Biochemist: The target is the HTH-type transcriptional regulator CmtR: MLTVAPDIEVLARFGRALADPIRCRLLLALREGPAHPSDLADKLGISRTRLSNHLACLRDCGVVVTVPVGRRIRYELADERLGHALDDLRAAVVAVAADRSCPDAETEGCC

The starting minibinder is: MEIKTFRLRFKDEPDEILTVTAEIEDGNIFPISASGLDPEEFEDLYFWLAERPDRLELVEILN

Modelled complex:
């Protein structure tokens, strides 16, 4: 029997994918549709090297896939349900942020 | 920093060999030019080399 990947581990990987503002912008850009990396780099105003590192992280986390199309590369969200989850998280975060206070007792900084 | 010219191909296009000139820095490959690619294909070459080298095959190094 194969080891079942627990939901906790999958959620934690998704959390790590979101723990960077540039990766959040990447995921939201891909929510709008598949994109080539040059378009993503231009849109985010970052170098190809920085973009490549972030895309590799998102791919390794399982939330983004690379799609070869002939001699071009296209990036997409790995599952449409991730796009819906991003929409819900974005809406919830905006609602919370309007009156949010972060606990400030810790130096590790959850926020 | 080092500039190299080499030939490579996409594994799914074994008869189509590309000649690439690239800057090599700290193990990273930064394409400068490539024969056999149109401009949009060339823009993606960096990402092929960085993220999907498994789809490429080095044919020979020219310098």
């Amino acid at each position: 029997m194969l080891t079942v990947a627990p939901d906790i581990e999958v959620l934690a990987r998704f959390g790590r994918a979101l723990a960077d503002p540039i990766r959040c912008r990447l995921l939201l850009a891909l929510r709008e549709g598949p994109a080539h990396p040059s378009d993503l780099a231009d849109k985010l105003g970052i170098s190809r090297t920085r973009l490549s590192n972030h895309l590799a992280c998102l791919r390794d986390c399982g939330v983004v896939v690379t799609v070869p199309v002939g001699r071009r590369i296209r990036y997409e969200l790995a599952d449409e349900r991730l796009g819906h989850a991003l929409d819900d998280l974005r809406a919830a975060v905006v609602a919370v942020a309007a009156d949010r206070s972060c606990p400030d007792a810790e130096t590790e900084g959850c926020c | 920093m080092e500039i190299k010219t080499f030939r490579l191909r996409f594994k799914d296009e074994p008869d189509e060999i590309l000649t690439v000139t690239a800057e090599i820095e700290d193990g990273n490959i930064f394409p400068i030019s490539a024969s056999g690619l149109d401009p949009e294909e060339f823009e993606d070459l960096y990402f092929w080399l960085a993220e999907r080298p498994d789809r490429l095959e080095l044919v020979e190094i020219l310098n």

All structures and outcomes here are computed, not measured.

The first step is E16T+E41M. The binder's loop residue Glu16 forms a salt bridge with target Arg71, and its helix residue Glu41 rests against target Arg71 and Arg72. Is this variant predicted to bind worse?

Structural biologist: Yes, far worse. Thr16 only grazes Arg71, and Met41 keeps Arg71 but loses Arg72. Removing two negative charges beside these arginines is the likely cost.

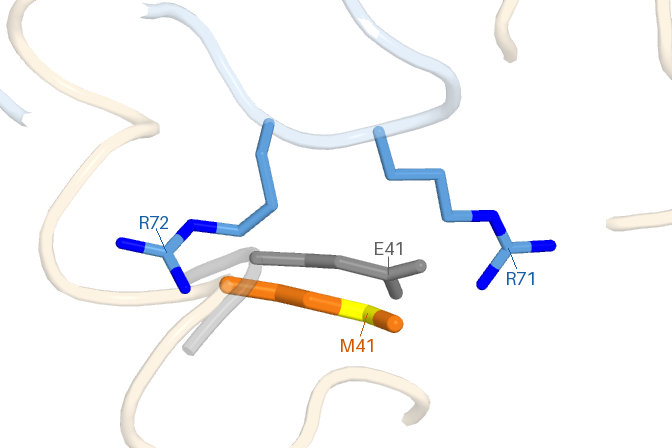
E41M beside target Arg71 and Arg72, with the old side chain gray, the new one orange and target residues blue. Dashes in these pictures mark polar contacts in a single prediction; the text goes by what most predictions agree on, which may be fewer bonds.

Biochemist: In D12S+E51D, loop residue Asp12 has no steady contact, while helix residue Glu51 hydrogen-bonds to target Ser52 and Tyr75 and pairs with Arg59. Is predicted binding worse than at the start?

Structural biologist: No, better, and this becomes the working design. Asp51 gives up Ser52 but keeps Tyr75 and Arg59, now also packing against the arginine. Ser12 makes no lasting contact, so the shorter acid may fit better, though neither substitution is tested alone.

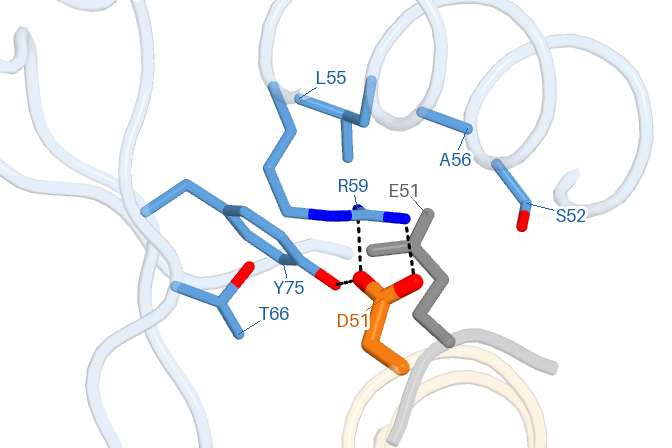
E51D among target Ser52, Arg59 and Tyr75.

Biochemist: The binder's loop residue Leu37 leans on target Arg71, and its helix residue Glu43 hydrogen-bonds to target Ser38. How does L37E+E43N affect the computed favourability of binding?

Structural biologist: It goes down. Both new residues scarcely reach those partners, and binder Glu41 loses a salt bridge to Arg71. Either loosened spot could be responsible.

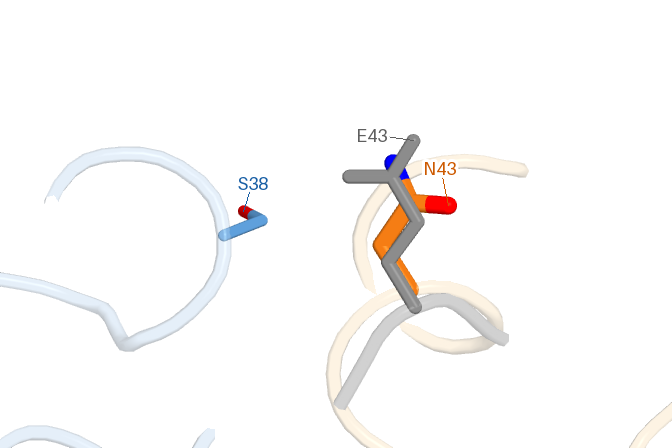
E43N beside target Ser38.

Biochemist: E13W+E41Y replaces a loop glutamate and a helix glutamate, both salt-bridged to target Arg71. Should we expect weaker binding?

Structural biologist: Yes, much weaker. Both rings lie against Arg71, but binder Phe10, Gly36 and Leu37 lose hold of it. Aromatic packing apparently cannot replace charge pairing here.

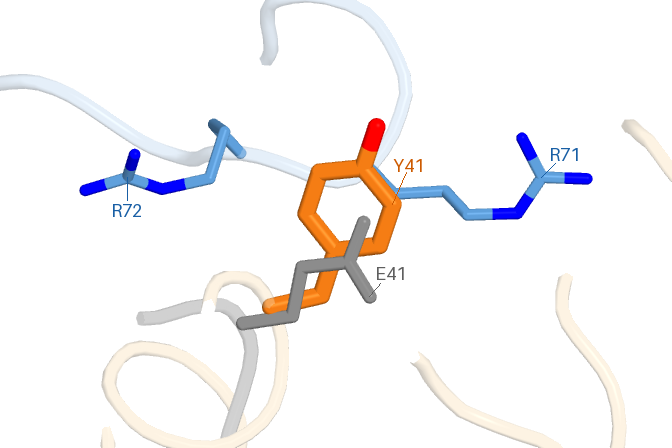
E41Y beside target Arg71 and Arg72.

Biochemist: In E40W+R52I, helix residue Glu40 starts out salt-bridged to target Arg72, and loop residue Arg52 touches target Thr66 and Ile73. Is the prediction worse than for the working design?

Structural biologist: Yes, far worse. No reliable bound arrangement emerges, so there are no new contacts to explain it. Losing the salt bridge may contribute.

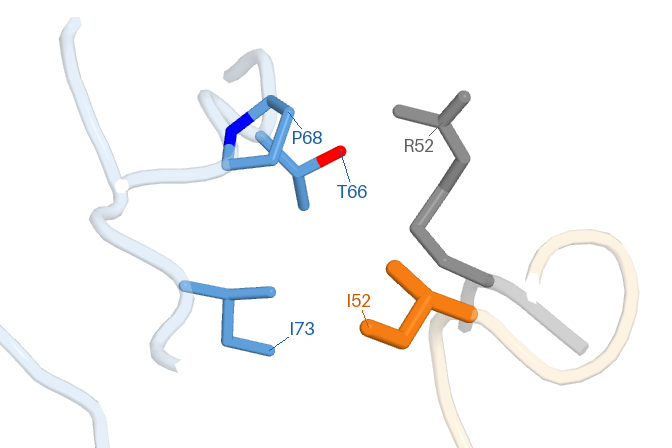
R52I near target Thr66, Pro68 and Ile73.

Biochemist: Binder Glu40 and Glu41 pair with target Arg72 and Arg71, respectively. What does E40Y+E41W do to predicted affinity?

Structural biologist: It falls sharply. The rings still touch those arginines, but both salt bridges vanish, and binder Gly36 and Leu37 let go of Arg71. This patch again seems to need negative charge.

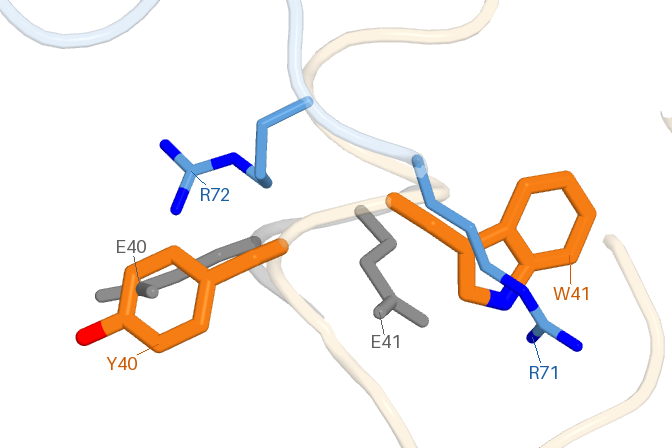
E40Y+E41W beside target Arg71 and Arg72.

Biochemist: In F30V+Y46A, strand residue Phe30 only brushes target Arg48 and Thr49, while helix residue Tyr46 covers both and target Ser52. Is the variant expected to bind worse?

Structural biologist: Yes. Val30 has no steady contact and Ala46 hardly reaches Arg48. Losing tyrosine's broad surface probably matters, even though binder Phe47 gains contact with target Leu55.

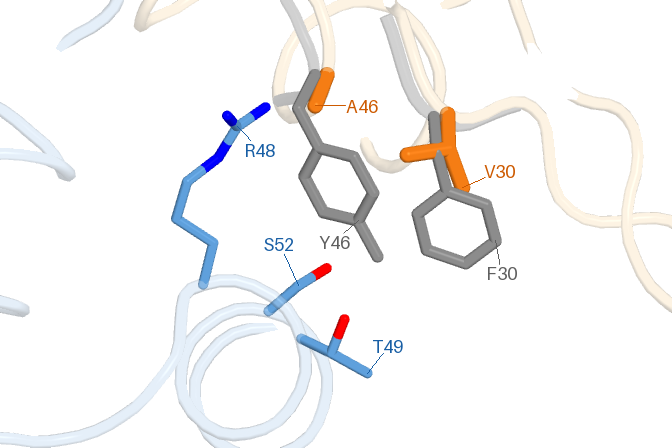
F30V+Y46A near target Arg48, Thr49 and Ser52.

Biochemist: E16D+R52W alters two loop residues: Glu16, now only grazing target Arg71, and Arg52, lying against target Thr66 and Ile73. Is modelled binding poorer than the working design's?

Structural biologist: Yes, far poorer, and the binder cannot be placed with confidence. Both variants lacking Arg52 so far share that result, which suggests it matters, but each carries another substitution.

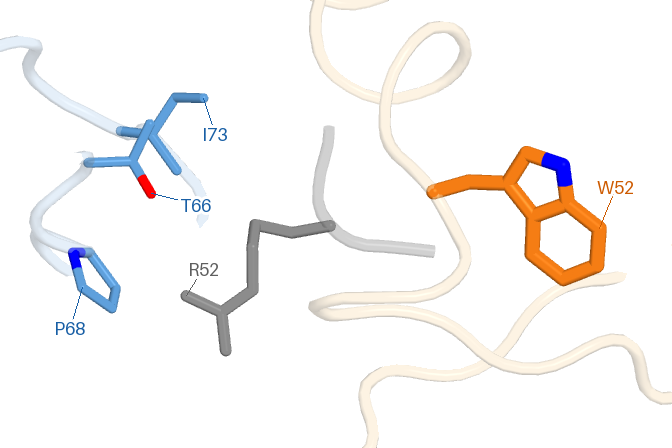
R52W near target Thr66, Pro68 and Ile73.

Biochemist: Binder Glu40 pairs with target Arg72, while binder Asp51 pairs with target Arg59 and hydrogen-bonds to Tyr75. How does computed favourability respond to E40L+D51T?

Structural biologist: It drops. Both new residues hydrogen-bond to those arginines through their backbones, and Thr51 keeps the Tyr75 bond. That apparently fails to offset the reduced packing at 51 and the lost salt bridges, including binder Glu41's to target Arg71.

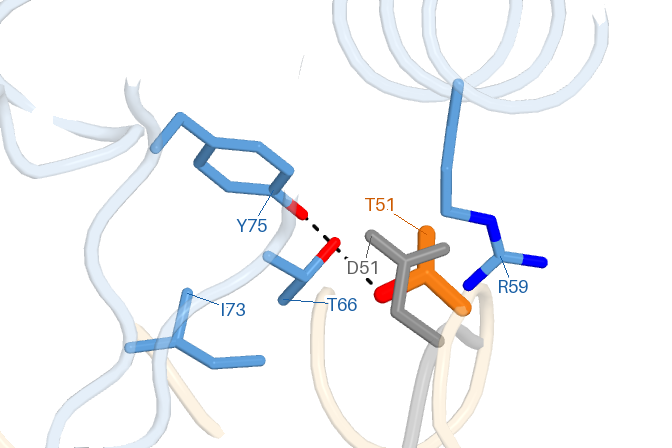
D51T beside target Arg59 and Tyr75.

Biochemist: F10Y+D51H replaces that same aspartate, along with strand residue Phe10, which rests on target Arg71. Is binding predicted to suffer?

Structural biologist: No, it improves, and both substitutions carry forward. Tyr10 stays on Arg71. His51 packs against and hydrogen-bonds to target Ser52 and Tyr75, while its backbone bonds to Arg59. A polar ring spanning this site may outweigh the salt bridge, though Tyr10 could also contribute.

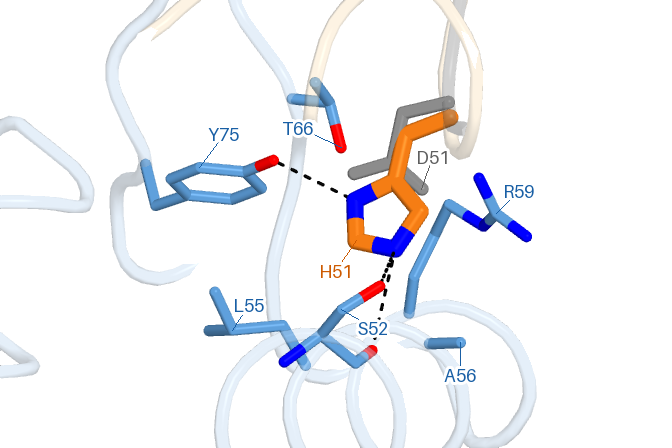
D51H among target Ser52, Arg59 and Tyr75.

Biochemist: D44A+W48V changes two helix residues. Asp44 pairs with target Arg72, touches Pro37 and bonds to Ile73's backbone. Trp48 covers target Pro68 and Arg71 through Ile73, bonding to Arg71's backbone. Is predicted binding worse than the working design's?

Structural biologist: Yes, by a wide margin, with no trustworthy pose. Shrinking two well-connected residues plausibly removes an anchor, but their shares cannot be separated.

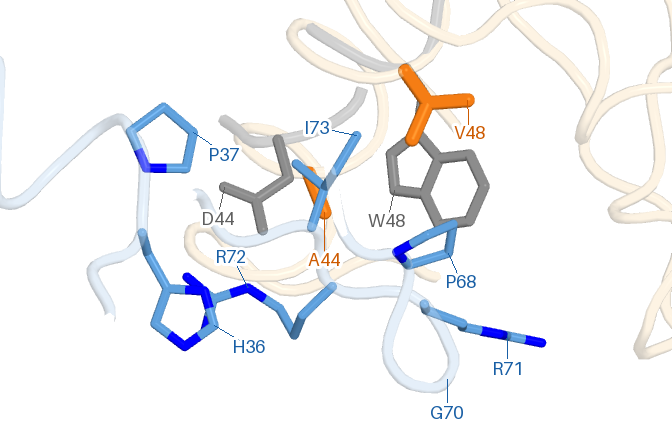
D44A+W48V laid onto the earlier design's pose, near target Pro37, Pro68, Arg71, Arg72 and Ile73.

Biochemist: Binder Tyr46 touches target Arg48 and Ser52, and binder His51 links target Ser52, Arg59 and Tyr75. How does Y46W+H51S affect expected affinity?

Structural biologist: It falls steeply. Trp46 retains only Arg48, and Ser51 makes just glancing contacts. Serine is probably too short to maintain histidine's network, and tryptophan may add to the loss.

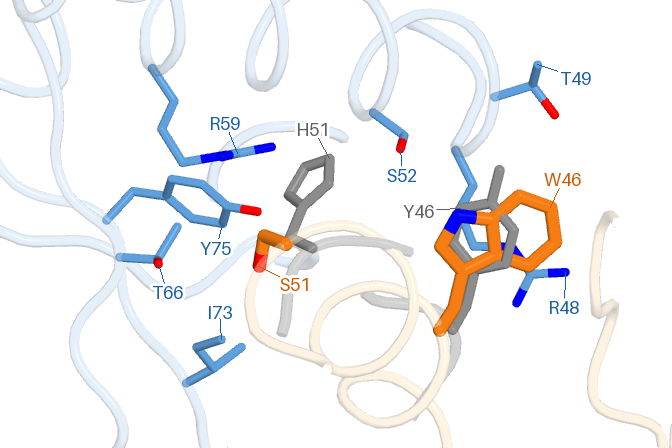
Y46W+H51S near target Arg48, Ser52, Arg59 and Tyr75.

Biochemist: In D15E+W48I, loop residue Asp15 has no stable contact, while Trp48 spans target Pro68 and Arg71 through Ile73. Is this variant predicted to bind worse?

Structural biologist: No, better, so it becomes the working design. Glu15 stays unengaged, and Ile48 touches just Arg72 and Ile73. Binder Arg55 now hydrogen-bonds to the backbone of target Gly70 and Arg72, and binder Arg52 bonds to target Thr66's side chain instead of its backbone. Isoleucine may leave these arginines room while preserving hydrophobic contact.

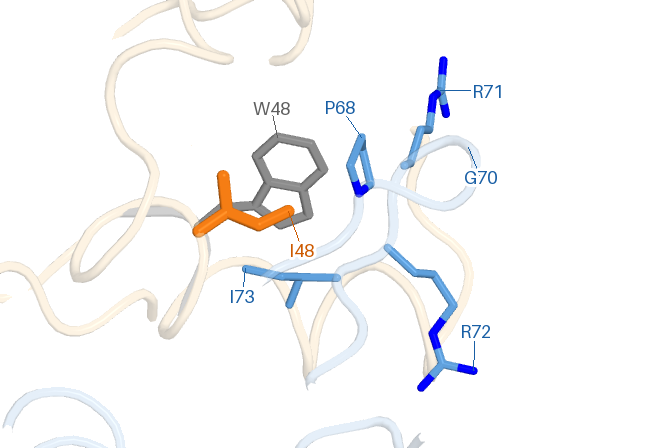
W48I near target Pro68, Gly70, Arg71, Arg72 and Ile73.

Biochemist: G36W+L37D changes a loop where Gly36's backbone bonds to target Arg71 and Leu37 nestles against it. Is the computed result worse than the working design's?

Structural biologist: Yes. Trp36 merely skims Arg71, and Asp37 has no steady partner. Binder Tyr10 and Glu16 gain interactions with Arg71, but these seemingly cannot replace the loop's close fit.

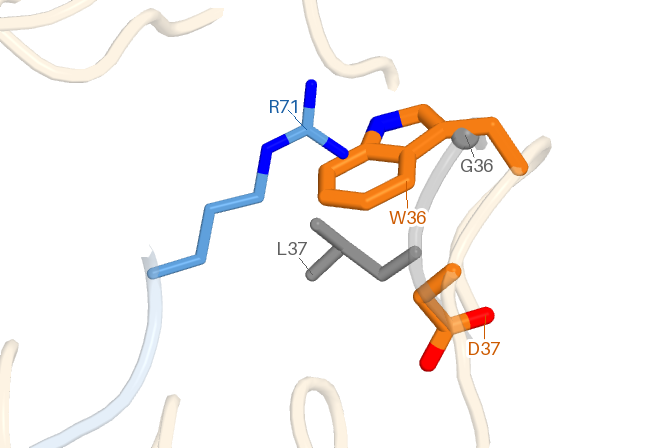
G36W+L37D beside target Arg71.

Biochemist: Binder Ile48 sits against target Arg72 and Ile73, while binder Arg52 bonds to target Thr66 and touches Ile73. What does I48E+R52V do to predicted favourability?

Structural biologist: It lowers it. Glu48 touches only Ile73, Val52 meets Thr66 without a hydrogen bond, and several contacts with target Arg71 disappear. The lost bond or a charge placed against nonpolar Ile73 could be to blame.

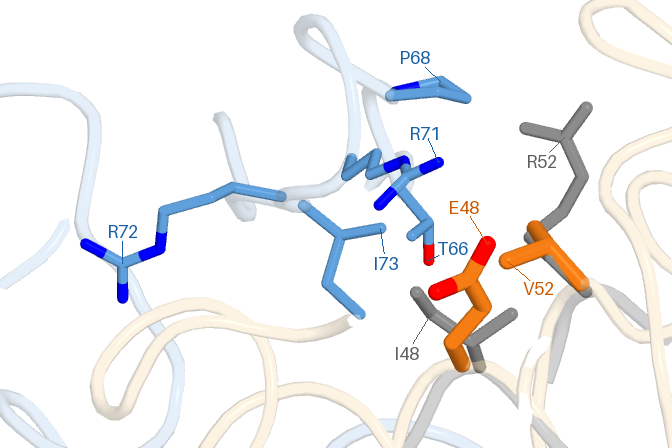
I48E+R52V near target Thr66, Arg71, Arg72 and Ile73.

Biochemist: In E16Q+P31T, Glu16 hardly reaches target Arg71, and strand residue Pro31 has no lasting contact. Is weaker binding expected?

Structural biologist: Yes. Gln16 and Thr31 gain hydrogen bonds to target Arg71 and Arg48, respectively, while binder Tyr46 and Ile48 lose some packing. These contacts do not clearly explain the decline.

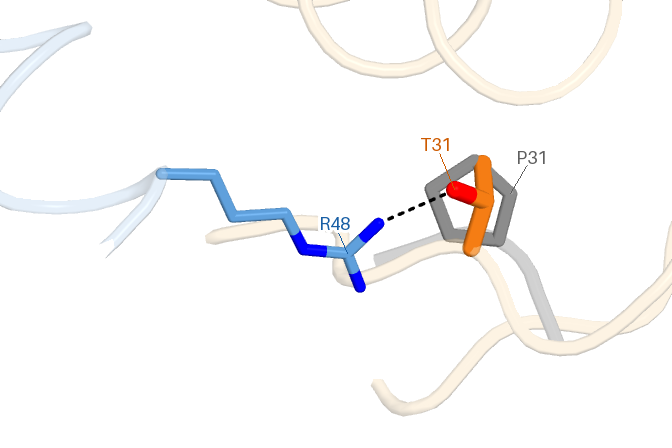
P31T beside target Arg48.

Biochemist: In F47L+R55V, helix residue Phe47 sits among target Pro37, Arg48, Leu51 and Ser52. Loop residue Arg55 touches target Pro68 and bonds to the backbone of Gly70 and Arg72. Is modelled binding worse than the working design's?

Structural biologist: Yes. Leu47 keeps only Pro37 and Ser52, and Val55 keeps Pro68 without the hydrogen bonds. Both replacements probably lack the necessary reach.

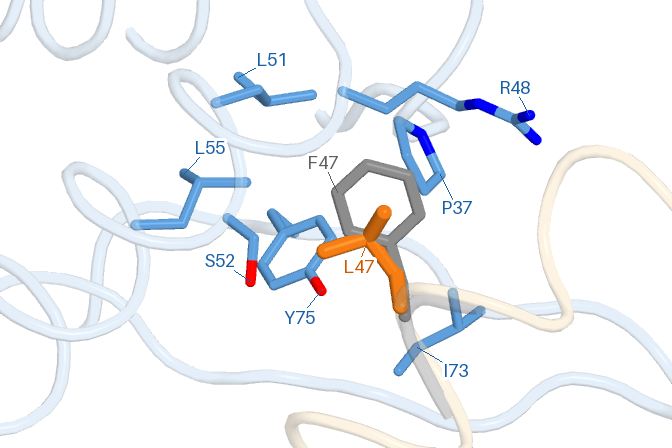
F47L among target Pro37, Arg48, Leu51 and Ser52.

Biochemist: Which design comes out best overall?

Structural biologist: The one carrying F10Y+D12S+D15E+W48I+E51H. It is predicted to bind far better than the start, with a confidently modelled interface. Its sequence is: MEIKTFRLRYKSEPEEILTVTAEIEDGNIFPISASGLDPEEFEDLYFILAHRPDRLELVEILN

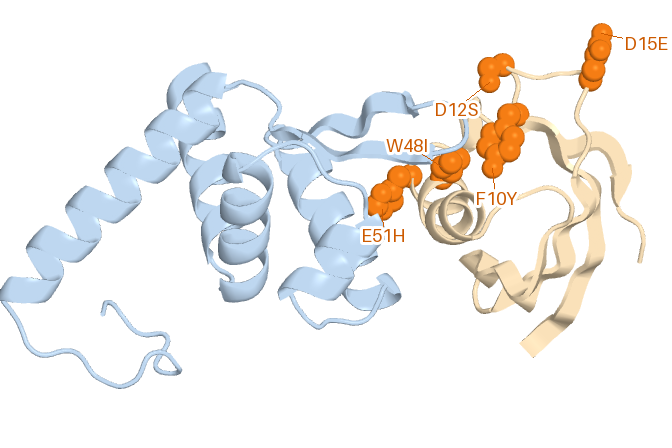
The final complex, with the target pale blue, the binder pale orange and side chains that differ from the start as orange spheres.

Biochemist: What does this target want from a binder?

Structural biologist: The predictions favor acids at binder positions 13, 40, 41 and 44 facing target Arg71 and Arg72, supported by an aromatic ring at 10 and the loop's Gly36 and Leu37. Along the binder's helix, they favor Glu43 for hydrogen bonding, Tyr46 and Phe47 for broad packing, a compact hydrophobic Ile48, and His51 to link target Ser52 and Tyr75. Binder Arg52 and Arg55 supply far-reaching hydrogen bonds.

Because the substitutions come in pairs, these individual preferences are inferences. The predictions argue against trading the interface acids for aromatic or greasy residues, shrinking 46 or 47, placing a small neutral residue at 51, or making 52 or 55 hydrophobic. Extra acid is no sure gain either, since variants adding it at 37 or 48 are predicted to bind worse.